Client: How does a binder cover exposed nonpolar side chains while accommodating the serines, lysines and aspartates around them? That is the problem at this largely helical site on a bacterial anti-sigma factor antagonist.

The target is: MFNTMRIEIEAPTSAGQAVIQLHGKLDANTTMIVEQTLLSEIAAGQKHLVIDCANMDFISSAGLKALIMAIKKTKVFGGTITLVALQKNVKDVLDMSGLLPLFIIQDTRAGTAK

The starting minibinder, 87 residues long, is: SIKERRKALVEELVAVLREDQTEVLRERGVSEEETKKAVETSLDRFRRFVDIKTGEKDPKKRREAVKDFIKSFVDNVYDIYLLLKNN

Co-folded model of the target and the binder:
Amino acid sequence: MFNTMRIEIEAPTSAGQAVIQLHGKLDANTTMIVEQTLLSEIAAGQKHLVIDCANMDFISSAGLKALIMAIKKTKVFGGTITLVALQKNVKDVLDMSGLLPLFIIQDTRAGTAK
Amino acid sequence: SIKERRKALVEELVAVLREDQTEVLRERGVSEEETKKAVETSLDRFRRFVDIKTGEKDPKKRREAVKDFIKSFVDNVYDIYLLLKNN
Repeated sequence: MFNTMRIEIEAPTSAGQAVIQLHGKLDANTTMIVEQTLLSEIAAGQKHLVIDCANMDFISSAGLKALIMAIKKTKVFGGTITLVALQKNVKDVLDMSGLLPLFIIQDTRAGTAK
Repeated sequence: SIKERRKALVEELVAVLREDQTEVLRERGVSEEETKKAVETSLDRFRRFVDIKTGEKDPKKRREAVKDFIKSFVDNVYDIYLLLKNN
């Protein structure tokens, strides 16, 4: 199915963190729109992103590109990216790829002031 | 046995990944010591997760997905190395 990703951008938390919800699959069909969304938020001055992954049920090798590009840009601005509520299959892929240490990993938003 | 053939196939894929990642890092000027460390860390992760489901139930399509991950891991190894080094 084309474009199986819905992206919801929330108003910043009381701690000033941008919260972005990903719904669906991060794959070859969706990696570009996800990447562009994340990079645009960082370029707009959001140094500390929270990505809510509770409803992201799949990531392919092509989807890894969006996360790599986002963390590269965040480091330029001295910021962080927090991944919240990663599903096991997605977390395993990120672990296998070596990406997990680059992110702050949390089970719930409670650690992000939400 | 099927388990023994799978292990042999995994080690063959590991050898390809080791060689290709090593080449990428050496071409970028990464020291021999840092190259070996980064590559062996990547291989340890790959061995642990090689059977990760990609959402494909068809064995042929699953093998193609694994090949796509190998290519991605080779393509990204230098970016990940730099990000981890500077973290």

Consultant: Every structure and outcome here is predicted, and none is measured. Each candidate mutates the incumbent, the best binder so far, and is compared with it.

Client: Binder Phe73 touches target Met96 and Ser97, and Leu83 touches target Lys72, Lys75 and Leu102. How would you describe the impact of Phe73→Tyr/Leu83→Ile on binding?

Consultant: Strongly negative, most likely. No reliable bound arrangement emerges. The added hydroxyl or isoleucine's branching may fit poorly, but their effects cannot be separated.

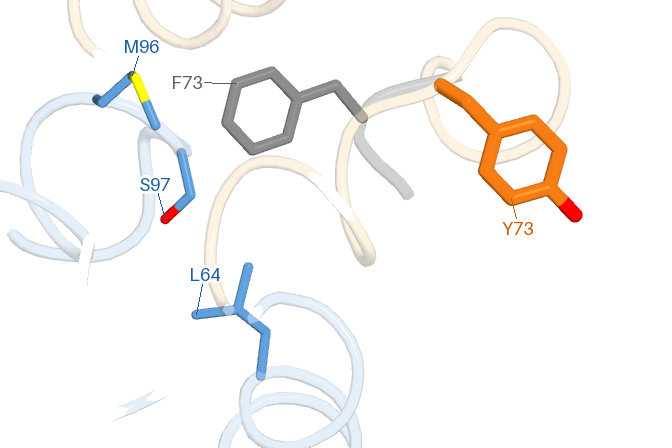
Phe73→Tyr is overlaid on the earlier pose near target Leu64, Met96 and Ser97, with the old side chain gray, the new orange and the target blue. Here and below, any dashes link polar atoms that lie close in one sampled model; the description keeps to bonds found in a majority of the models.

Client: Binder Arg45 hydrogen-bonds to target Asp95's backbone and touches Met96 and Gly98. Does Arg45→Phe/Phe73→His bind more tightly or more loosely than the incumbent?

Consultant: Far more loosely, by prediction, with no dependable pose. Losing arginine's hydrogen bond or making position 73 polar could be responsible.

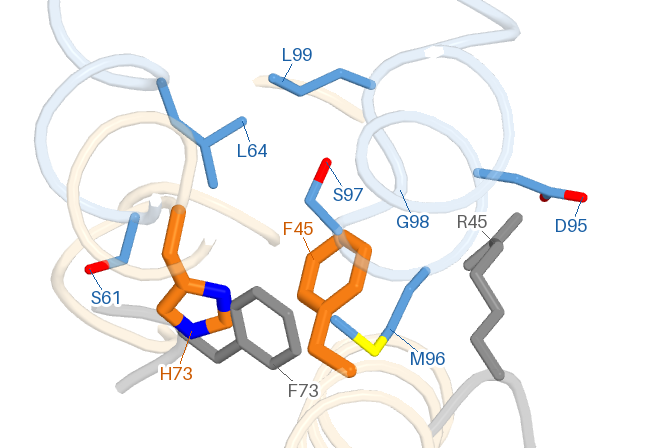
Arg45→Phe/Phe73→His is overlaid on the earlier pose near target Asp95, Met96, Ser97 and Gly98.

Client: Binder Phe49 rests against target Asp92, Asp95 and Met96, while Asp68 grazes target Ser61. Would Phe49→Tyr/Asp68→Ser disrupt binding?

Consultant: No, predicted binding is about the same, so the incumbent stays. The pose changes, however: Tyr49 hydrogen-bonds to target Gly98's backbone, perhaps offsetting lost packing, and Ser68 has no steady partner.

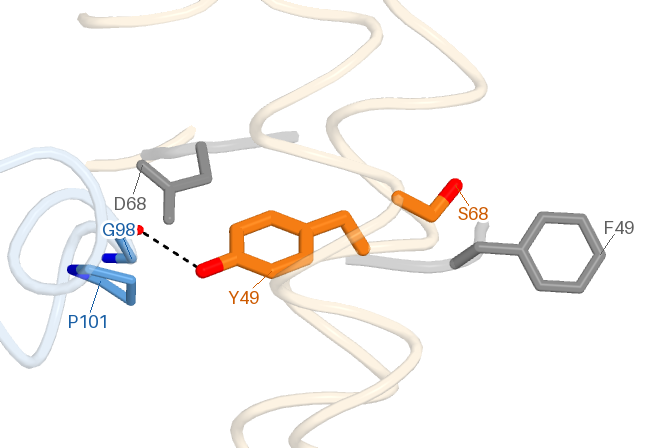
Phe49→Tyr/Asp68→Ser appears with target Gly98 and Pro101, the old binder overlaid on the new pose.

Client: Binder Ser72 only brushes target Ser61 and Leu64. Is Asp68→Ser/Ser72→Phe predicted to bind more strongly?

Consultant: Yes, it appears to, and it becomes the incumbent. Ser68 hydrogen-bonds to target Ser61, and Phe72 covers target Ser61, Leu64, Ile68 and Ser97. Binder Ile80 also reaches target Ile68. The ring plausibly buries exposed nonpolar surface, though either mutation may contribute.

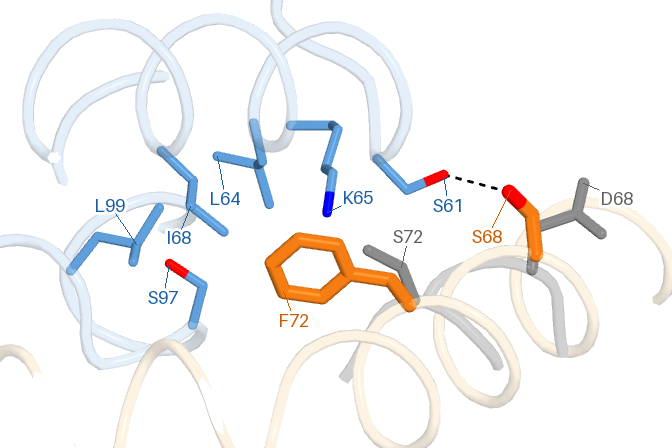
Asp68→Ser/Ser72→Phe appears beside target Ser61, Leu64, Ile68 and Ser97.

Client: Binder Phe49 now touches target Met96, and Asp79 forms a salt bridge with target Lys72. True or false: Phe49→Asp/Asp79→Tyr binds less tightly.

Consultant: True, far less in the prediction, which finds no convincing placement. Putting charge against methionine and removing a salt bridge could both be costly.

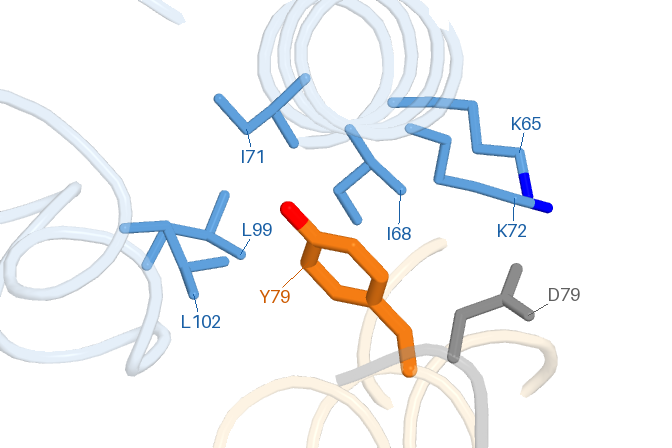
Asp79→Tyr is overlaid on the earlier pose near target Ile68, Ile71 and Lys72.

Client: Binder Arg45 lies against target Met96 and Gly98, and Ser68 bonds to target Ser61. What is the impact of Arg45→Lys/Ser68→Lys?

Consultant: Very negative, most likely, and the pose becomes uncertain. Lysine lacks arginine's flat packing group and may be too long to replace the serine.

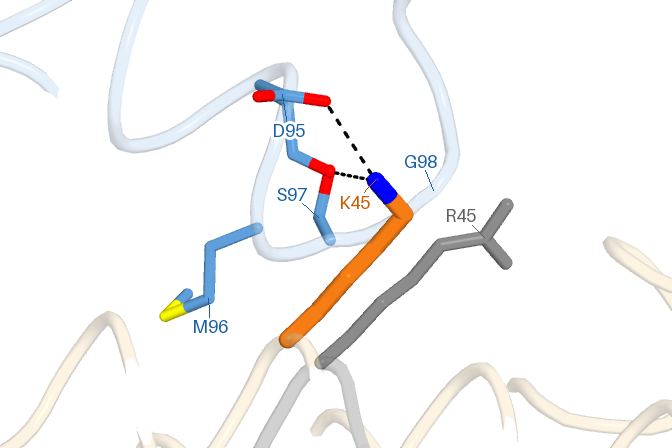
Arg45→Lys appears beside target Asp95, Met96 and Gly98.

Client: Binder Phe73 now touches target Ser97, and Leu84 meets target Pro101 and Leu102. Is Phe73→Leu/Leu84→Asn tighter or looser?

Consultant: Tighter, by prediction, and both mutations carry forward. Leu73 has no steady target contact, while Asn84 hydrogen-bonds to target Gly98's backbone and still touches Leu102. Binder Ile80 gains target Gly98, and Phe69 trades target Ser61, Leu64 and Val93 for Ser97. Satisfying an exposed backbone group may help, as may the repacking.

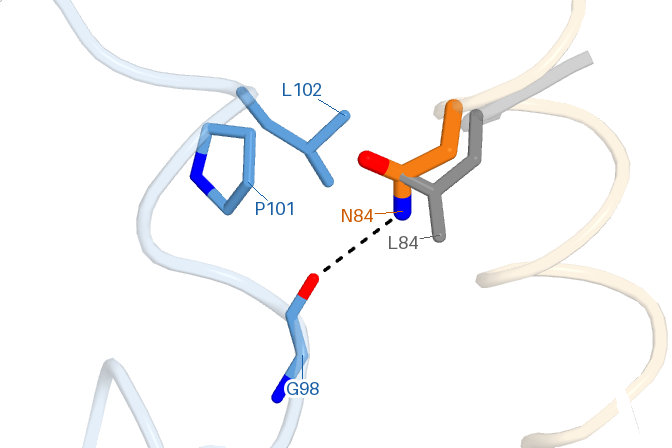
Leu84→Asn appears beside target Gly98, Pro101 and Leu102.

Client: Binder Ile52 touches target Met96, Phe69 touches target Met96 and Ser97, and Leu83 touches target Lys72 and Leu102. Would Ile52→Val/Phe69→Trp/Leu83→Lys disrupt binding?

Consultant: Yes, severe disruption is predicted, without a trustworthy pose. Valine may fall short, tryptophan may crowd, or lysine may repel target Lys72.

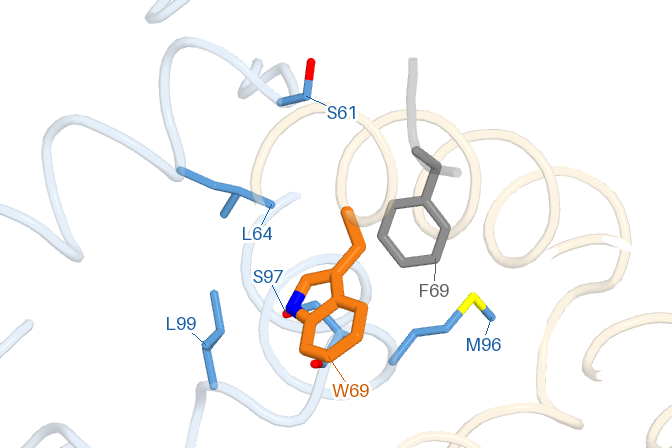
Phe69→Trp appears beside target Ser61, Leu64, Met96 and Ser97.

Client: Binder Ser68 now skims target Ser61 and Ala62, while Phe72 covers target Leu64, Ile68 and Ser97. Is Ser68→Ala/Phe72→Tyr predicted to bind more strongly?

Consultant: No, it is expected to bind more weakly. Ala68 grazes target Ser61, and Tyr72 keeps the ring's contacts while adding a hydrogen bond to target Ser97's backbone. However, binder Ile80 loses target Gly98 and Asn84 loses target Leu102, which may outweigh the new bond.

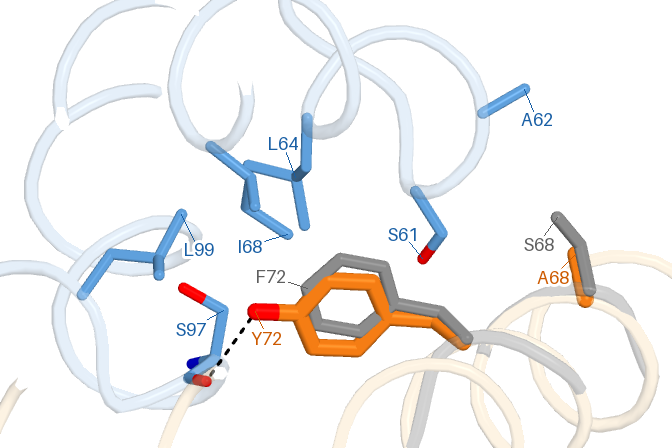
Ser68→Ala/Phe72→Tyr appears beside target Ser61, Leu64, Ile68 and Ser97.

Client: Binder Leu17 has no steady target contact, and Asn84 bonds to target Gly98 and touches Leu102. True or false: Leu17→Met/Asn84→Leu binds less tightly.

Consultant: True, predicted binding is far weaker. Met17 stays off the interface, and Leu84 touches target Pro101 and Leu102 without the hydrogen bond. Binder Arg45 gains target Ser97, but Phe69 loses target Met96 and Ile80 loses target Gly98. This again suggests that asparagine suits position 84, though neither comparison isolates it.

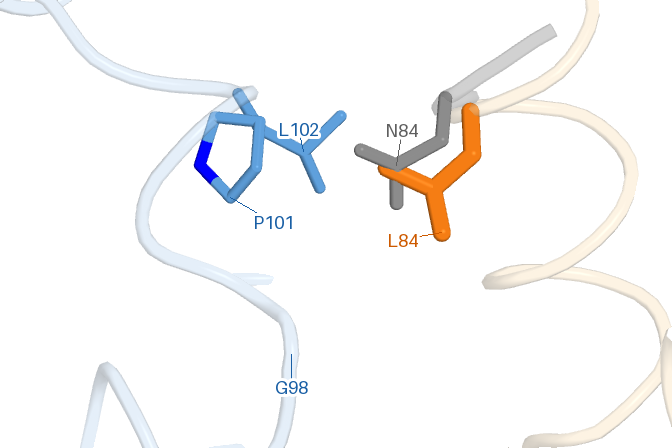
Asn84→Leu appears beside target Gly98, Pro101 and Leu102.

Client: Binder Phe69 meets target Met96 and Ser97, and Ile80 meets target Gly98 and Leu99. How does Phe69→Gln/Ile80→Tyr affect binding?

Consultant: Very negatively, most likely, with no well-defined complex. Glutamine gives up aromatic surface, and tyrosine may be too bulky at position 80.

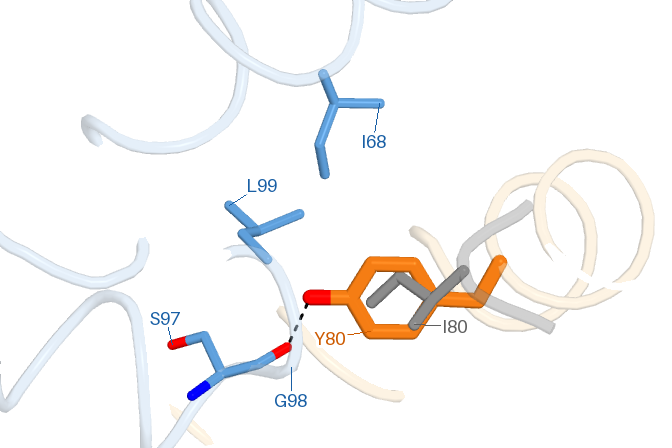
Ile80→Tyr appears beside target Ile68, Gly98 and Leu99.

Client: Binder Ile52 touches target Met96, while Arg28 and Arg63 have no steady target partners. Does Arg28→Glu/Ile52→Phe/Arg63→Tyr bind more tightly or more loosely?

Consultant: More tightly, as modelled, making it the incumbent. Phe52 reaches target Val93 as well as Met96, while Glu28 and Tyr63 remain off the interface. Broader nonpolar coverage is a plausible reason, but the other mutations, which make the binder more negative, may also matter.

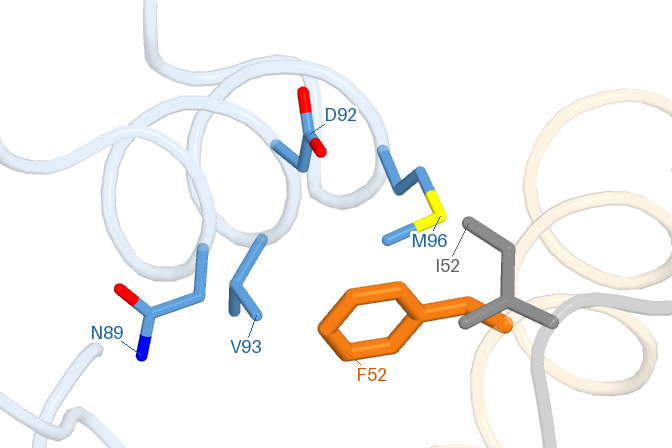
Ile52→Phe appears beside target Asn89, Asp92, Val93 and Met96.

Client: Binder Ile80 touches target Leu99. Binder Asn87 hydrogen-bonds to target Lys75 and the Pro101 backbone, and touches Leu102. Would Ile80→Phe/Asn87→Asp disrupt binding?

Consultant: Yes, predicted binding falls sharply. Phe80 touches target Gly98 and Leu99, but Asp87 loses its partners. Binder Arg45 and Phe49 lose target Met96, and Phe52 loses target Val93. The ring may pry the interface apart, and aspartate cannot donate asparagine's hydrogen bond to a backbone carbonyl.

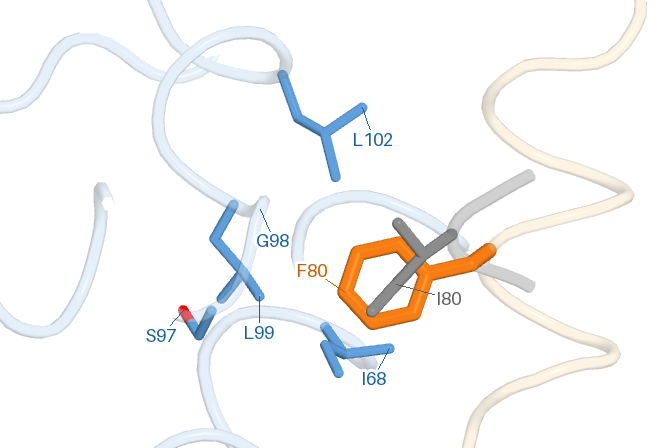
Ile80→Phe appears beside target Ile68, Gly98 and Leu99.

Client: Binder Gln21 and Val24, in the first helix, make no lasting target contact. Is Gln21→Met/Val24→Arg predicted to bind more strongly?

Consultant: No, it appears comparable and is not kept. Binder Leu83 gains target Ile71, but neither new residue engages the target, which probably explains the similarity.

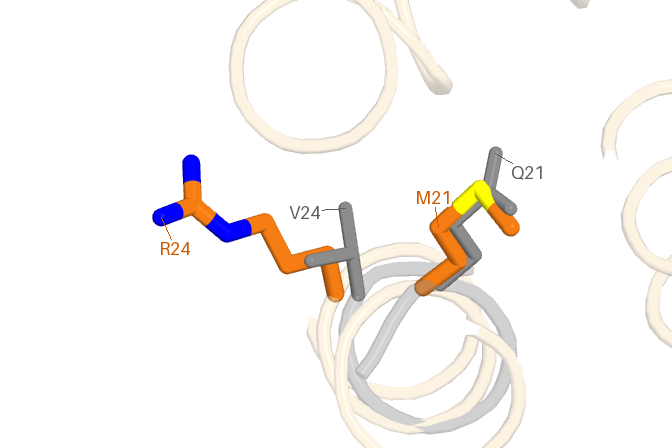
Gln21→Met/Val24→Arg appears with no target residue close enough to draw.

Client: Binder Leu9 is off the interface, and Lys53 just brushes target Phe58. True or false: Leu9→Glu/Lys53→Gln binds less tightly.

Consultant: False; computed binding is roughly equal, and the incumbent stays. Neither new residue holds a target contact, so that glancing touch probably matters little.

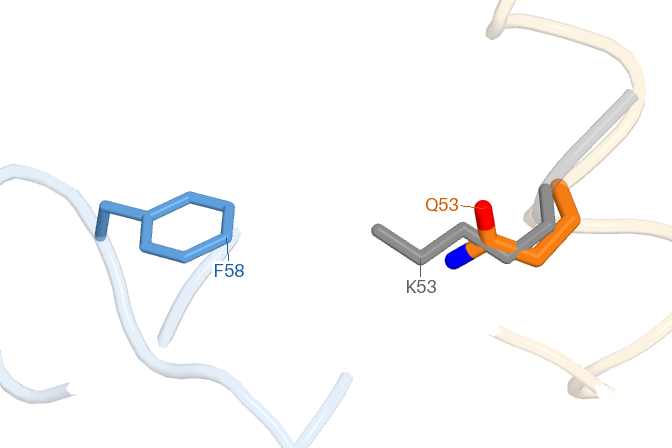
Lys53→Gln appears beside target Phe58.

Client: Binder Pro59 has no steady target partner, and Ile80 touches target Leu99. What is the impact of Pro59→Asp/Ile80→Val?

Consultant: Negligible, most likely, so neither is kept. Asp59 stays unengaged, and Val80 touches target Gly98 instead, suggesting that a smaller branched side chain also fits.

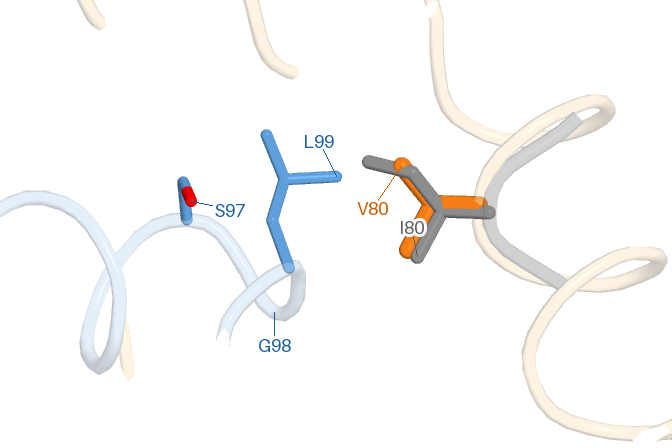
Ile80→Val appears beside target Ser97, Gly98 and Leu99.

Client: Which design is best overall?

Consultant: The one carrying Arg28→Glu/Ile52→Phe/Arg63→Tyr/Asp68→Ser/Ser72→Phe/Phe73→Leu/Leu84→Asn. It is predicted to bind far better than the start, with a confidently modelled interface.

Its sequence is: SIKERRKALVEELVAVLREDQTEVLREEGVSEEETKKAVETSLDRFRRFVDFKTGEKDPKKRYEAVKSFIKFLVDNVYDIYLLNKNN

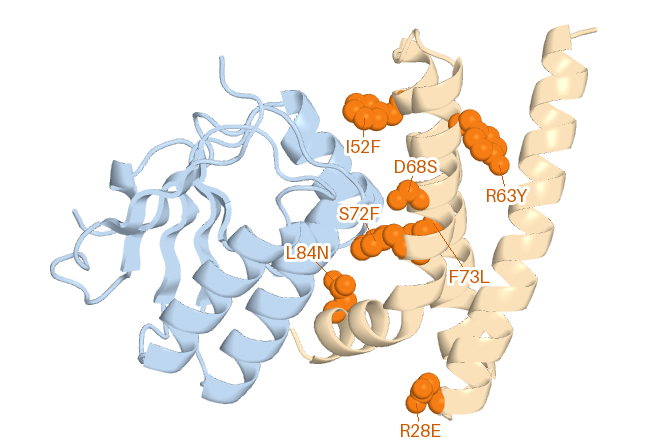
The final complex shows the target in pale blue, the binder in pale orange and the changed side chains as orange spheres.

Client: What does this target want from a binder?

Consultant: The predictions favor a nonpolar center with polar anchors around it. On the binder's second helix, Arg45, Arg48, Phe49 and Phe52 surround target Met96, with Phe52 reaching target Val93 and Arg48 pairing with target Asp95. On the third, Phe69 meets target Ser61 and Ser97, Phe72 covers target Leu64 and Ile68, a compact aliphatic residue at 80 sits by target Gly98 or Leu99, and Leu83 meets target Leu102.

For anchors, they favor binder Asp79 against target Lys72, and asparagines at 76, 84 and 87. These bond respectively to target Lys65, the Gly98 backbone, and Lys75 plus the Pro101 backbone.

They disfavor binders with aromatic rings at 80, polar rings at 73, charge at 49 or 83, or replacements for Arg45, Phe69, Asp79, Asn84 or Asn87. Each warning rests on combined mutations, so individual blame is uncertain. They also suggest avoiding an extra hydrogen bond that comes at the expense of packing elsewhere.